Mutating a minibinder against a bacterial GFA family protein

An arginine on a target loop stood out in this site, because it both hydrogen-bonded to the binder's backbone and packed against its side chains. The target was a bacterial GFA family protein, or possibly one domain of it, and the binder was an 86-residue miniprotein. Every structure and binding effect described here was predicted by computation, not measured.

Target sequence: MGMEDVREGGCLCGAIAYRIAGPLVDAGYCHCRLCQRAAGSPAVAWLTVANGDFGYTRGTPALYYSSADYQREFCASCGSPLAFRRRGDARTVDVTIATLADPAAVVPEYHIWRASRLHWFEVDDALPRYDDGGPDRAND

Starting binder sequence: NLEAELAALLRQLSPADRRRVARTYLYIVRRLAEGPPPPPDDPEPPHSEPNYDPDNPKFLLRFLVRVARRELREARARAARRERSQ

Co-folded model of the target and the binder:
């Protein structure tokens, strides 16, 4: 009731829209090779929410199964990458910050997978930088 | 040390903002716990997603620090806006 963090977004062409109704779990830049190739970008800014706090409100994304366990969701008409989550039974969903209606309202908090960064691309900030998936990745 | 960092962050927050940290943290942890257990950790693929595992004590502490840090940043941003308005 009093915990409304509602954000909306969608693809470039408008065929797909989504809504997020809940607080952010996380937000960060990913420099991994899969994100680079999937988006055609040196890095991708993602936000993360609990899977149940995210839903499509218009249209249905196309799916690409980038591994046995994970899928990338995108607009087949315009190509916009929208979401990334475990196939079938996701705990969380990663959503592209740049496809939010108000992307400036979400600020990334770290960089991960910098081991794969492109040397000519450097973001001028003081955020924590991890060569792997960061401290929330491993069983440490 | 994460416990010391948490204490320092919480001391800088108002009582109302500390309660907001608690509410946000508990909400998120509950929603995460309602999801399926994460797959077994596989560190080989660089494209693996973060493991937001509420059964992992190291995650819980790190995440609480992250929520507190975010709330302090937001509180400072609000204070800065008020100062410019006066």
């Amino acid at each position: 009731m009093g915990m409304e963090d509602v954000r909306e977004g969608g693809c470039l062409c408008g065929a797909i829209a989504y809504r997020i109704a809940g607080p952010l779990v996380d937000a960060g830049y990913c420099h991994c090779r899969l994100c680079q190739r999937a988006a055609g970008s040196p890095a991708v800014a993602w936000l993360t929410v609990a899977n149940g706090d995210f839903g499509y409100t218009r249209g249905t994304p196309a799916l690409y199964y980038s591994s046995a366990d994970y899928q990338r969701e995108f607009c087949a008409s315009c190509g916009s990458p929208l979401a990334f989550r475990r196939r079938g039974d996701a705990r969380t969903v990663d959503v592209t910050i740049a496809t939010l209606a108000d992307p400036a309202a979400v600020v990334p908090e770290y960089h991960i997978w910098r081991a794969s960064r492109l040397h000519w691309f450097e973001v001028d900030d003081a955020l924590p930088r991890y060569d792997d998936g960061g401290p929330d990745r491993a069983n440490d | 040390n994460l416990e010391a960092e948490l204490a320092a962050l919480l001391r800088q927050l108002s009582p109302a903002d500390r309660r907001r940290v608690a509410r946000t943290y508990l909400y998120i942890v509950r929603r995460l716990a309602e999801g399926p257990p994460p797959p077994p950790d596989d560190p080989e693929p660089p494209h693996s997603e973060p493991n937001y595992d509420p059964d992992n004590p190291k995650f819980l502490l790190r995440f609480l620090v992250r929520v507190a840090r975010r709330e302090l940043r937001e509180a400072r941003a609000r204070a800065a806006r008020r100062e410019r308005s006066q």

That arginine was target Arg91. The binder met the site with its second helix near target Pro23, its third helix near target Asp26, Glu109 and Asp136, and the long loop between them. Each mutant of the binder was compared with the baseline, meaning the best design so far.

The first mutant was S48V + R62E. Binder Ser48 had hydrogen-bonded through its backbone to target Arg137, while Arg62 had contacted target Pro135 and formed salt bridges with Asp136 and Asp140. Predicted binding was essentially unchanged, and the baseline stayed. Val48 only grazed the target, and Glu62 sat near the like charge of target Asp136, suggesting that the Arg62 salt bridges were dispensable here.

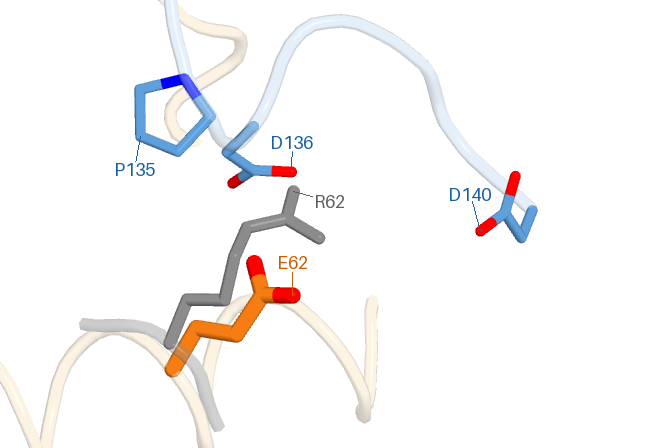
R62E beside target Pro135, Asp136 and Asp140, with the old side chain gray, the new one orange and target residues blue. Dashes in these pictures mark polar contacts in a single prediction; only those that persist from model to model count as bonds in the text.

L32D + F59H changed a leucine that lay against target Arg91 and a phenylalanine that brushed target Asp136. The mutant ranked far worse and could not be placed reliably. A charge at a hydrophobic packing position may have been costly, although either mutation could have been responsible.

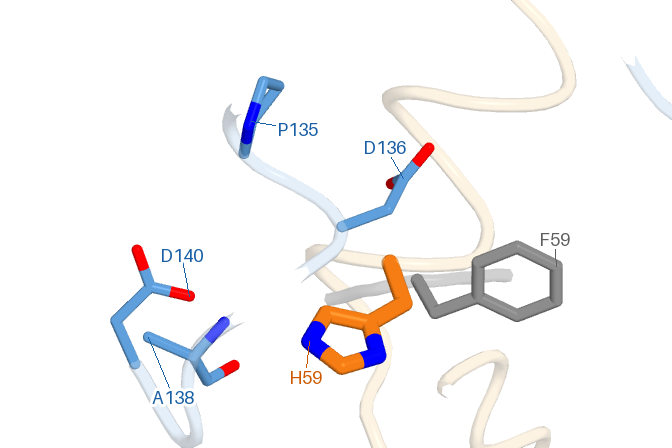
F59H overlaid on the baseline pose, with target Pro135, Asp136, Ala138 and Asp140.

L32F + F63I replaced the same leucine along with binder Phe63, which rested on target Val25. The modelled interaction became much weaker, with no dependable pose. Both new residues were hydrophobic, so shape probably mattered at one or both positions.

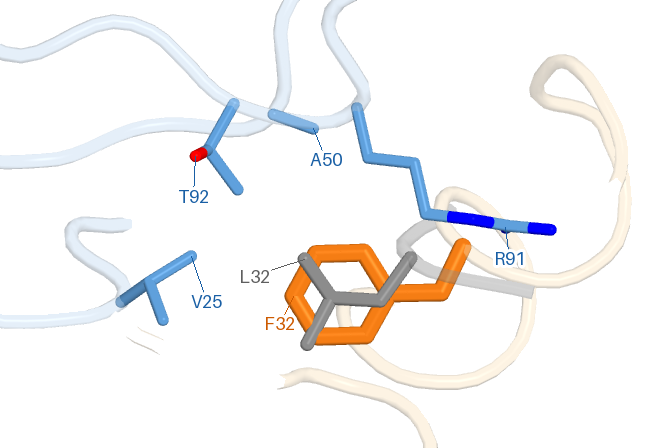
L32F among target Val25, Ala50, Arg91 and Thr92.

In I28R + E49I, the original isoleucine had covered target Pro23 and Val25, and the glutamate had leaned on target Tyr70. Predicted binding was greatly reduced, and the arrangement of the complex was uncertain. A long, charged arginine plausibly suited the nonpolar patch poorly.

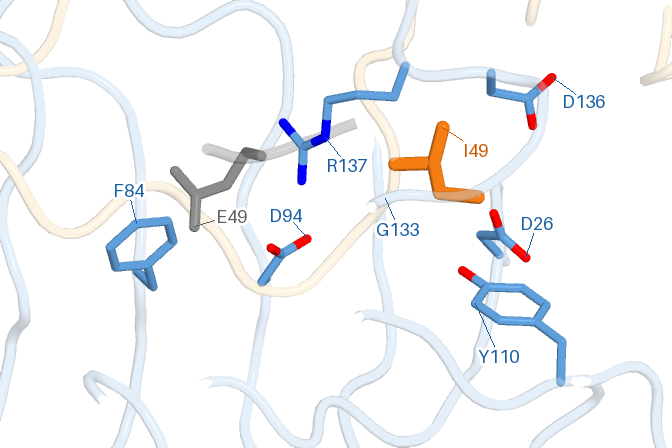
E49I overlaid on the baseline pose, near target Asp26, Phe84 and Asp94.

T24Y + P38Q altered binder Thr24, which touched target Pro23, and Pro38, which skimmed target Arg86 and Arg91. This mutant was inferior by the score. No trustworthy pose showed why, though crowding by tyrosine or loosening of the proline-rich loop was possible.

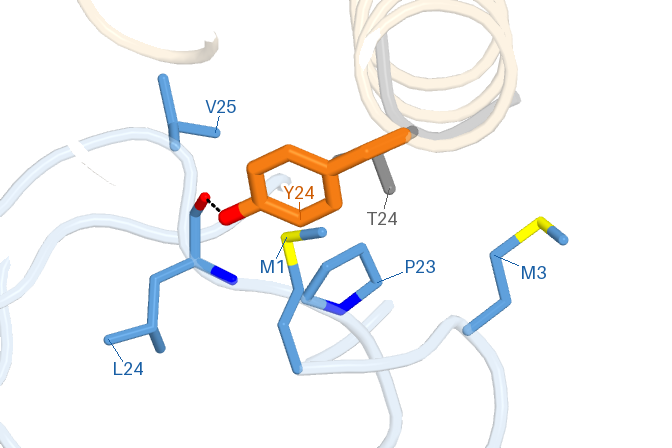
T24Y beside target Met3, Pro23, Leu24 and Val25.

R66P + R73F exchanged arginines of the third helix. Arg66 had paired with target Asp26 and Asp136, and Arg73 with target Glu109. The mutant ranked far worse, and its placement was unresolved. Neither replacement could form a salt bridge, and proline, which lacks a backbone amide hydrogen, may also have disrupted the helix.

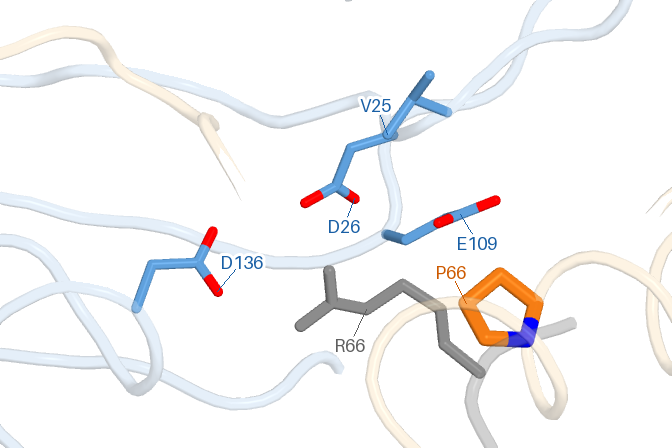
R66P with target Val25, Asp26, Glu109 and Asp136.

Y52W + N56M fell in the binder's loop. Tyr52 had nestled among target Val25, Asp26, Thr48 and Thr92, hydrogen-bonding to Asp26, whereas Asn56 had scarcely reached target Asp140. Predicted binding was weaker. Without a reliable pose, a poor fit of the larger ring, which lacks tyrosine's hydroxyl, remained only a conjecture.

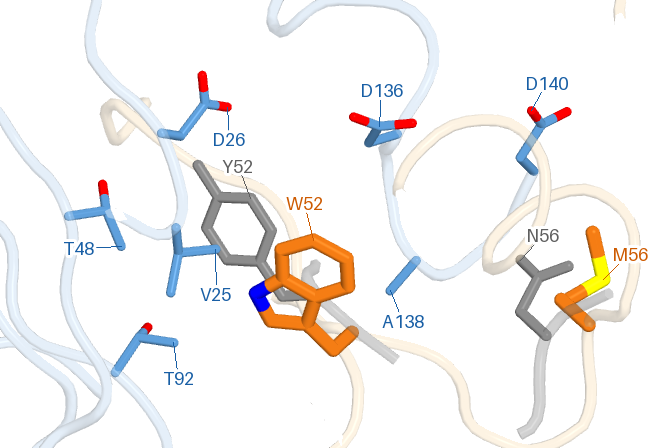
Y52W + N56M with target Val25, Asp26, Thr48, Thr92 and Asp140.

S48T + E49I revisited the binder residues that met target Arg137 and Tyr70. The mutant ranked about level with the baseline and was not kept. Both new residues merely brushed target Ile112, so the original contacts seemed to contribute little. Tolerance of E49I here also pointed to I28R as the likelier cause of the earlier large drop.

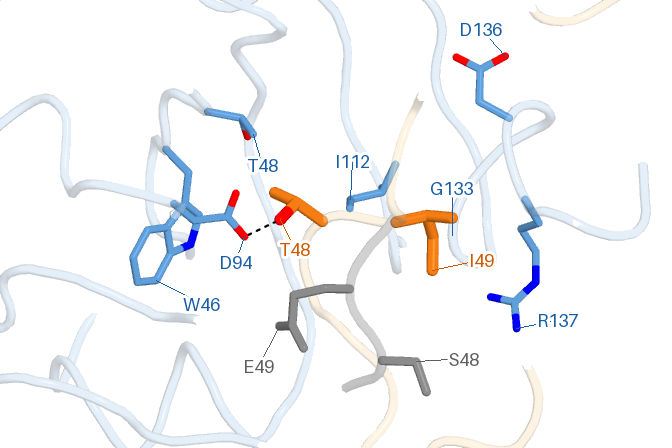
S48T + E49I near target Trp46, Asp94, Ile112 and Arg137.

D41F + H47Y replaced an aspartate lying against target Asn139 and a histidine in marginal contact with target Cys32 and Phe84. The modelled interaction weakened sharply, leaving no credible pose. The modest original contacts did not explain so large a loss.

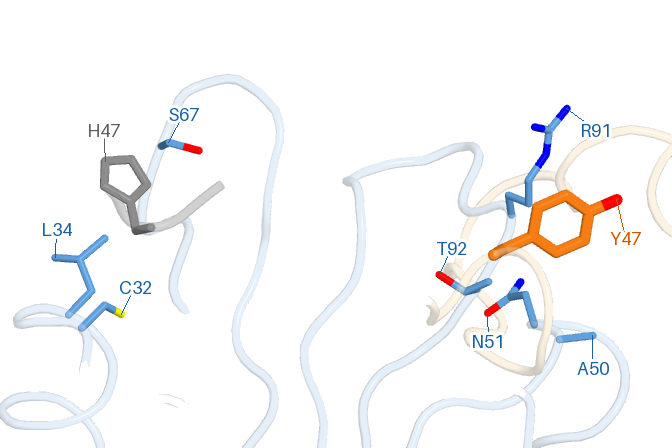
H47Y overlaid on the baseline pose, near target Cys32, Leu34 and Ser67.

L32Y + R70N changed the leucine beside target Arg91 and an arginine that bonded to the backbone of target Leu24 and Val25 and paired with Glu109. The result was far inferior by the score, with no settled placement. Asparagine probably lacked the necessary reach and charge. However, every mutant that replaced binder Leu32 had also fared very poorly, so the blame could not be assigned.

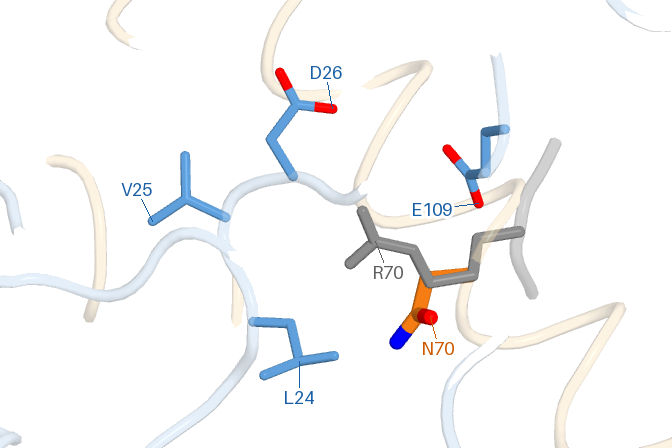
R70N with target Leu24, Val25, Asp26 and Glu109.

D41G + S48R altered the aspartate against target Asn139 and the serine whose backbone bonded to target Arg137. Predicted binding improved, and this mutant became the baseline. Gly41 made no lasting contact, Arg48 just reached target Phe84, and binder Pro46 lost its packing on target Trp113. These contacts did not explain the gain, though a more positive loop may have suited the target's nearby acidic residues.

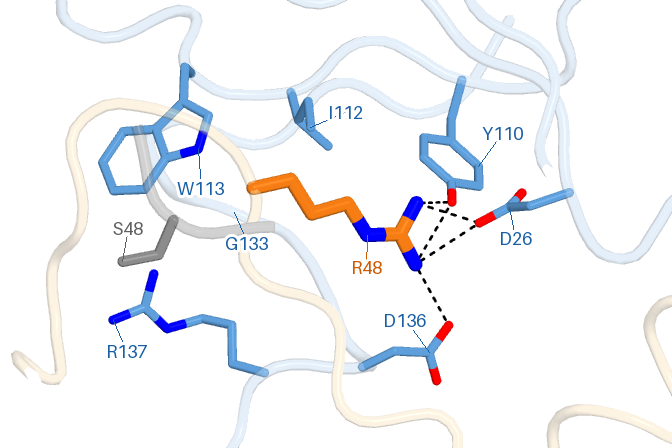
S48R near target Asp26, Tyr110, Trp113 and Arg137.

On this background, E49Q + P50G changed the glutamate on target Tyr70 and a proline that grazed target Asp136. The modelled interaction grew stronger, and both mutations were carried forward. Gln49 packed against target Tyr70, Phe84 and Asp94, and hydrogen-bonded to the backbone of Phe84 and Thr92 and to the Thr92 side chain. Gly50 hardly touched the target. A neutral amide able to donate hydrogen bonds likely suited the vicinity of Asp94 better than a carboxylate, and glycine may have helped the loop position it.

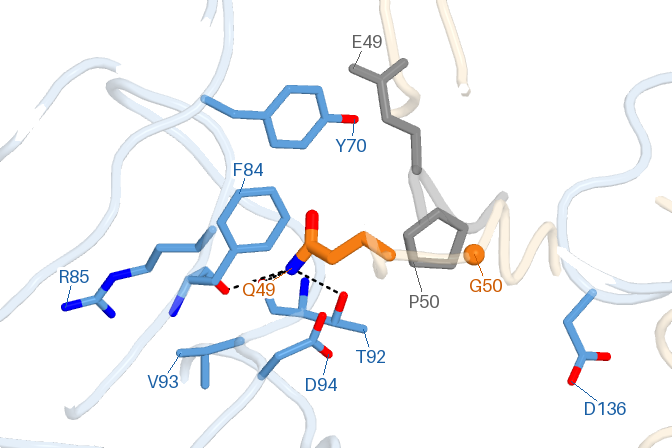
E49Q + P50G with target Tyr70, Phe84, Thr92, Asp94 and Asp136.

In Y27L + D42G, the tyrosine had rested on target Pro23 and hydrogen-bonded to Asp53. The aspartate had bonded to target Tyr70 and Arg86, close to the like charge of Asp69. The mutant ranked worse. Leu27 retained only the Pro23 contact, Gly42 barely reached target Asn139, and binder Thr24 and Arg31 also lost contacts. Removing polar anchors probably loosened the helix, the loop or both.

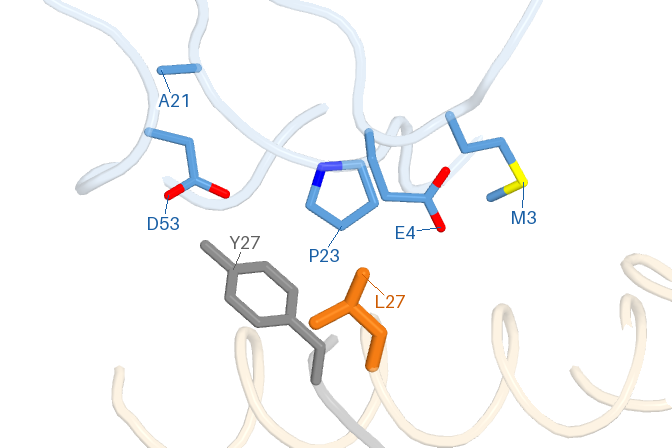
Y27L beside target Met3, Ala21, Pro23 and Asp53.

R48N + R78S replaced Arg48, by now packed against target Trp46 and Phe84, and Arg78, which had no persistent target contact. Predicted binding was about the same, so the baseline stood. Asn48 hydrogen-bonded to target Thr48 and Asp94, but binder Gln49 gave up its side-chain bond to target Thr92 and its packing on Asp94. Gains and losses apparently cancelled.

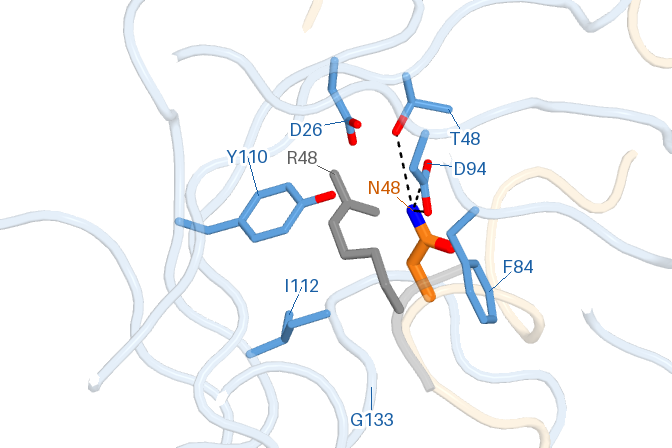
R48N among target Asp26, Thr48, Phe84 and Asp94.

R66K + R70Q changed an arginine paired with target Asp136 and another that engaged target Glu109 and the Leu24 backbone. Predicted binding was reduced. Lys66 formed salt bridges with target Asp26 and Glu109, while Gln70 only skimmed Glu109. The loss of Arg70 seemed the likelier cause, although it was not tested alone.

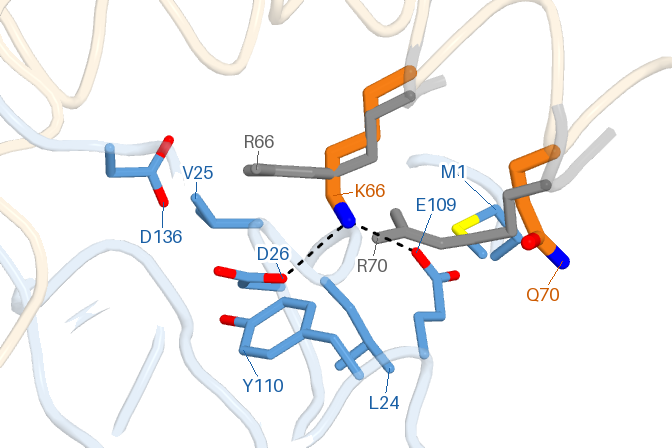
R66K + R70Q with target Leu24, Asp26, Glu109 and Asp136.

P36E + R62Y altered a proline lying on target Asp89 and Ala90, and the arginine at target Pro135 and Asp136. The mutant ranked far worse. Glu36 sat against target Asp89, Tyr62 made only glancing contact, and binder Leu32, Pro39 and Gln49 lost interactions, despite gains elsewhere. Because R62E had been tolerated earlier, trading a rigid proline for an acid beside Asp89 was the more suspect change, though tyrosine's bulk could have contributed.

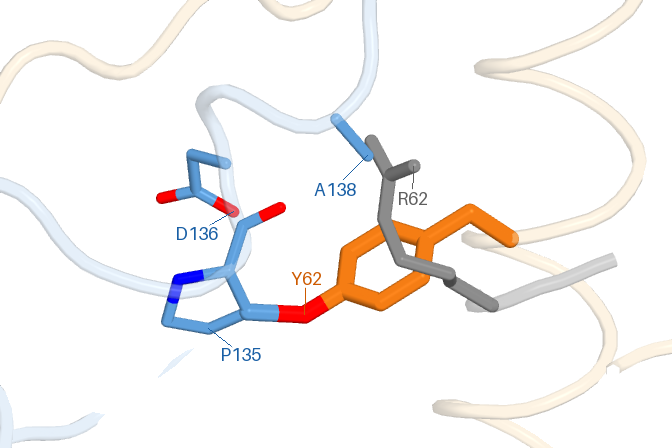
R62Y beside target Pro135, Asp136 and Ala138.

In N51H + R73Y, the asparagine had hydrogen-bonded to the backbone of target Asp136 and Ala138, and the arginine had paired with target Glu109. The modelled interaction became weaker. His51 touched the target only lightly, Tyr73 rested on target Val107, and binder Gln49 lost its bond to target Phe84. The new packing apparently did not repay the lost polar interactions.

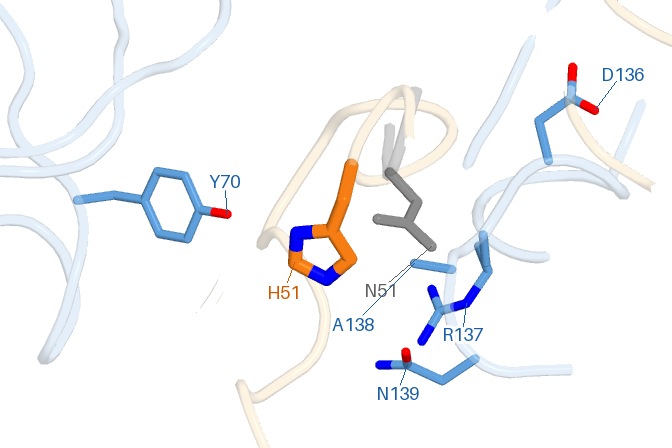
N51H with target Asp136, Arg137, Ala138 and Asn139.

P45Y + F63L replaced a loop proline without a stable target contact and the phenylalanine on target Val25. The mutant was superior by the score and became the baseline. Tyr45 lay against target Leu34 and Ser67 and hydrogen-bonded to the Ser66 backbone, while binder Pro46 regained its packing on target Trp113. Leu63 scarcely touched Val25, so the tyrosine's extension of the interface was the more plausible, though unproven, source of the gain.

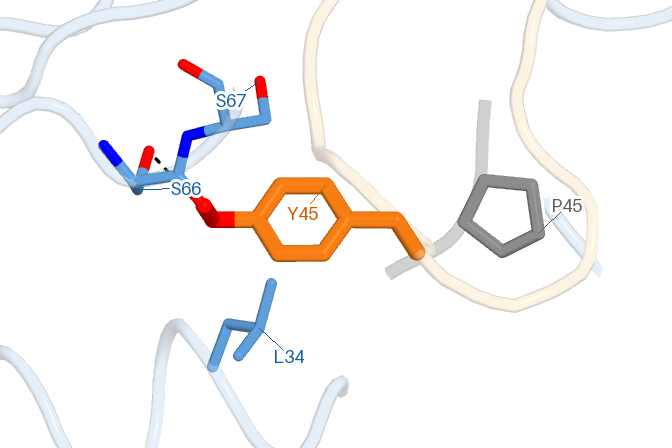
P45Y with target Leu34, Ser66 and Ser67, the earlier binder overlaid on the mutant's pose.

I28F + Y45T changed the isoleucine over target Pro23 and Val25 and the tyrosine at target Leu34, Ser66 and Ser67. Predicted binding was much weaker. Phe28 kept the old contacts and added target Leu24, but Thr45 made no steady contact, and binder Gln49, Asn51 and Arg70 lost interactions. Removing the tyrosine probably hurt, and the larger ring at position 28 may have shifted the binder as well.

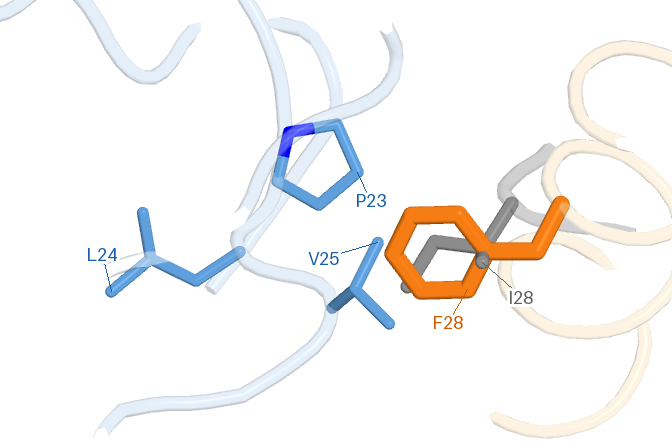
I28F against target Pro23, Leu24 and Val25.

The best design overall carried D41G + P45Y + S48R + E49Q + P50G + F63L. It ranked far better than the start, and its interface was predicted with confidence.

Final binder sequence: NLEAELAALLRQLSPADRRRVARTYLYIVRRLAEGPPPPPGDPEYPHRQGNYDPDNPKFLLRLLVRVARRELREARARAARRERSQ

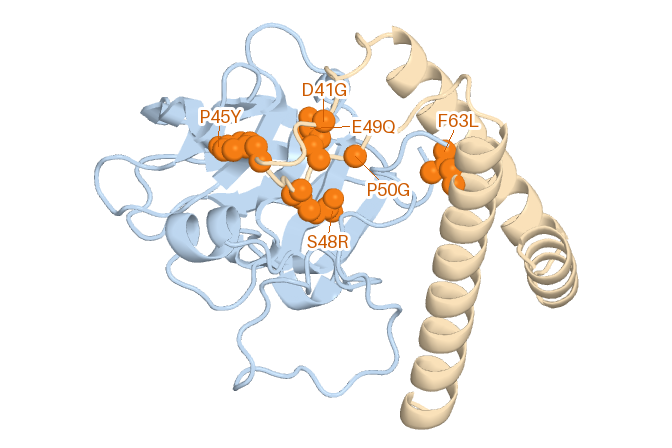
The whole final complex, with the target pale blue, the binder pale orange and side chains that differ from the start as orange spheres.

Because mutations came in pairs, preferences at single positions remained inferences. On the binder's second helix, the predictions favored aliphatic Ile28 and Leu32 against target Pro23, Val25 and Arg91, with Tyr27 and Arg31 bonding to target Asp53. On the third helix, they favored long, positive arginines at 66, 70 and 73, facing target Asp26, Asp136 and Glu109. In the loop, they favored proline at 36, tyrosines at 45 and 52 for both packing and hydrogen bonding, and neutral amides at 49 and 51 to meet the target's backbone. Glycine suited 41 and 50, and position 48 accepted varied side chains. The predictions disfavored mutants that put charge or aromatic bulk at 28 or 32, an acid beside target Asp89, a proline within the third helix, or a shorter, neutral side chain at 70.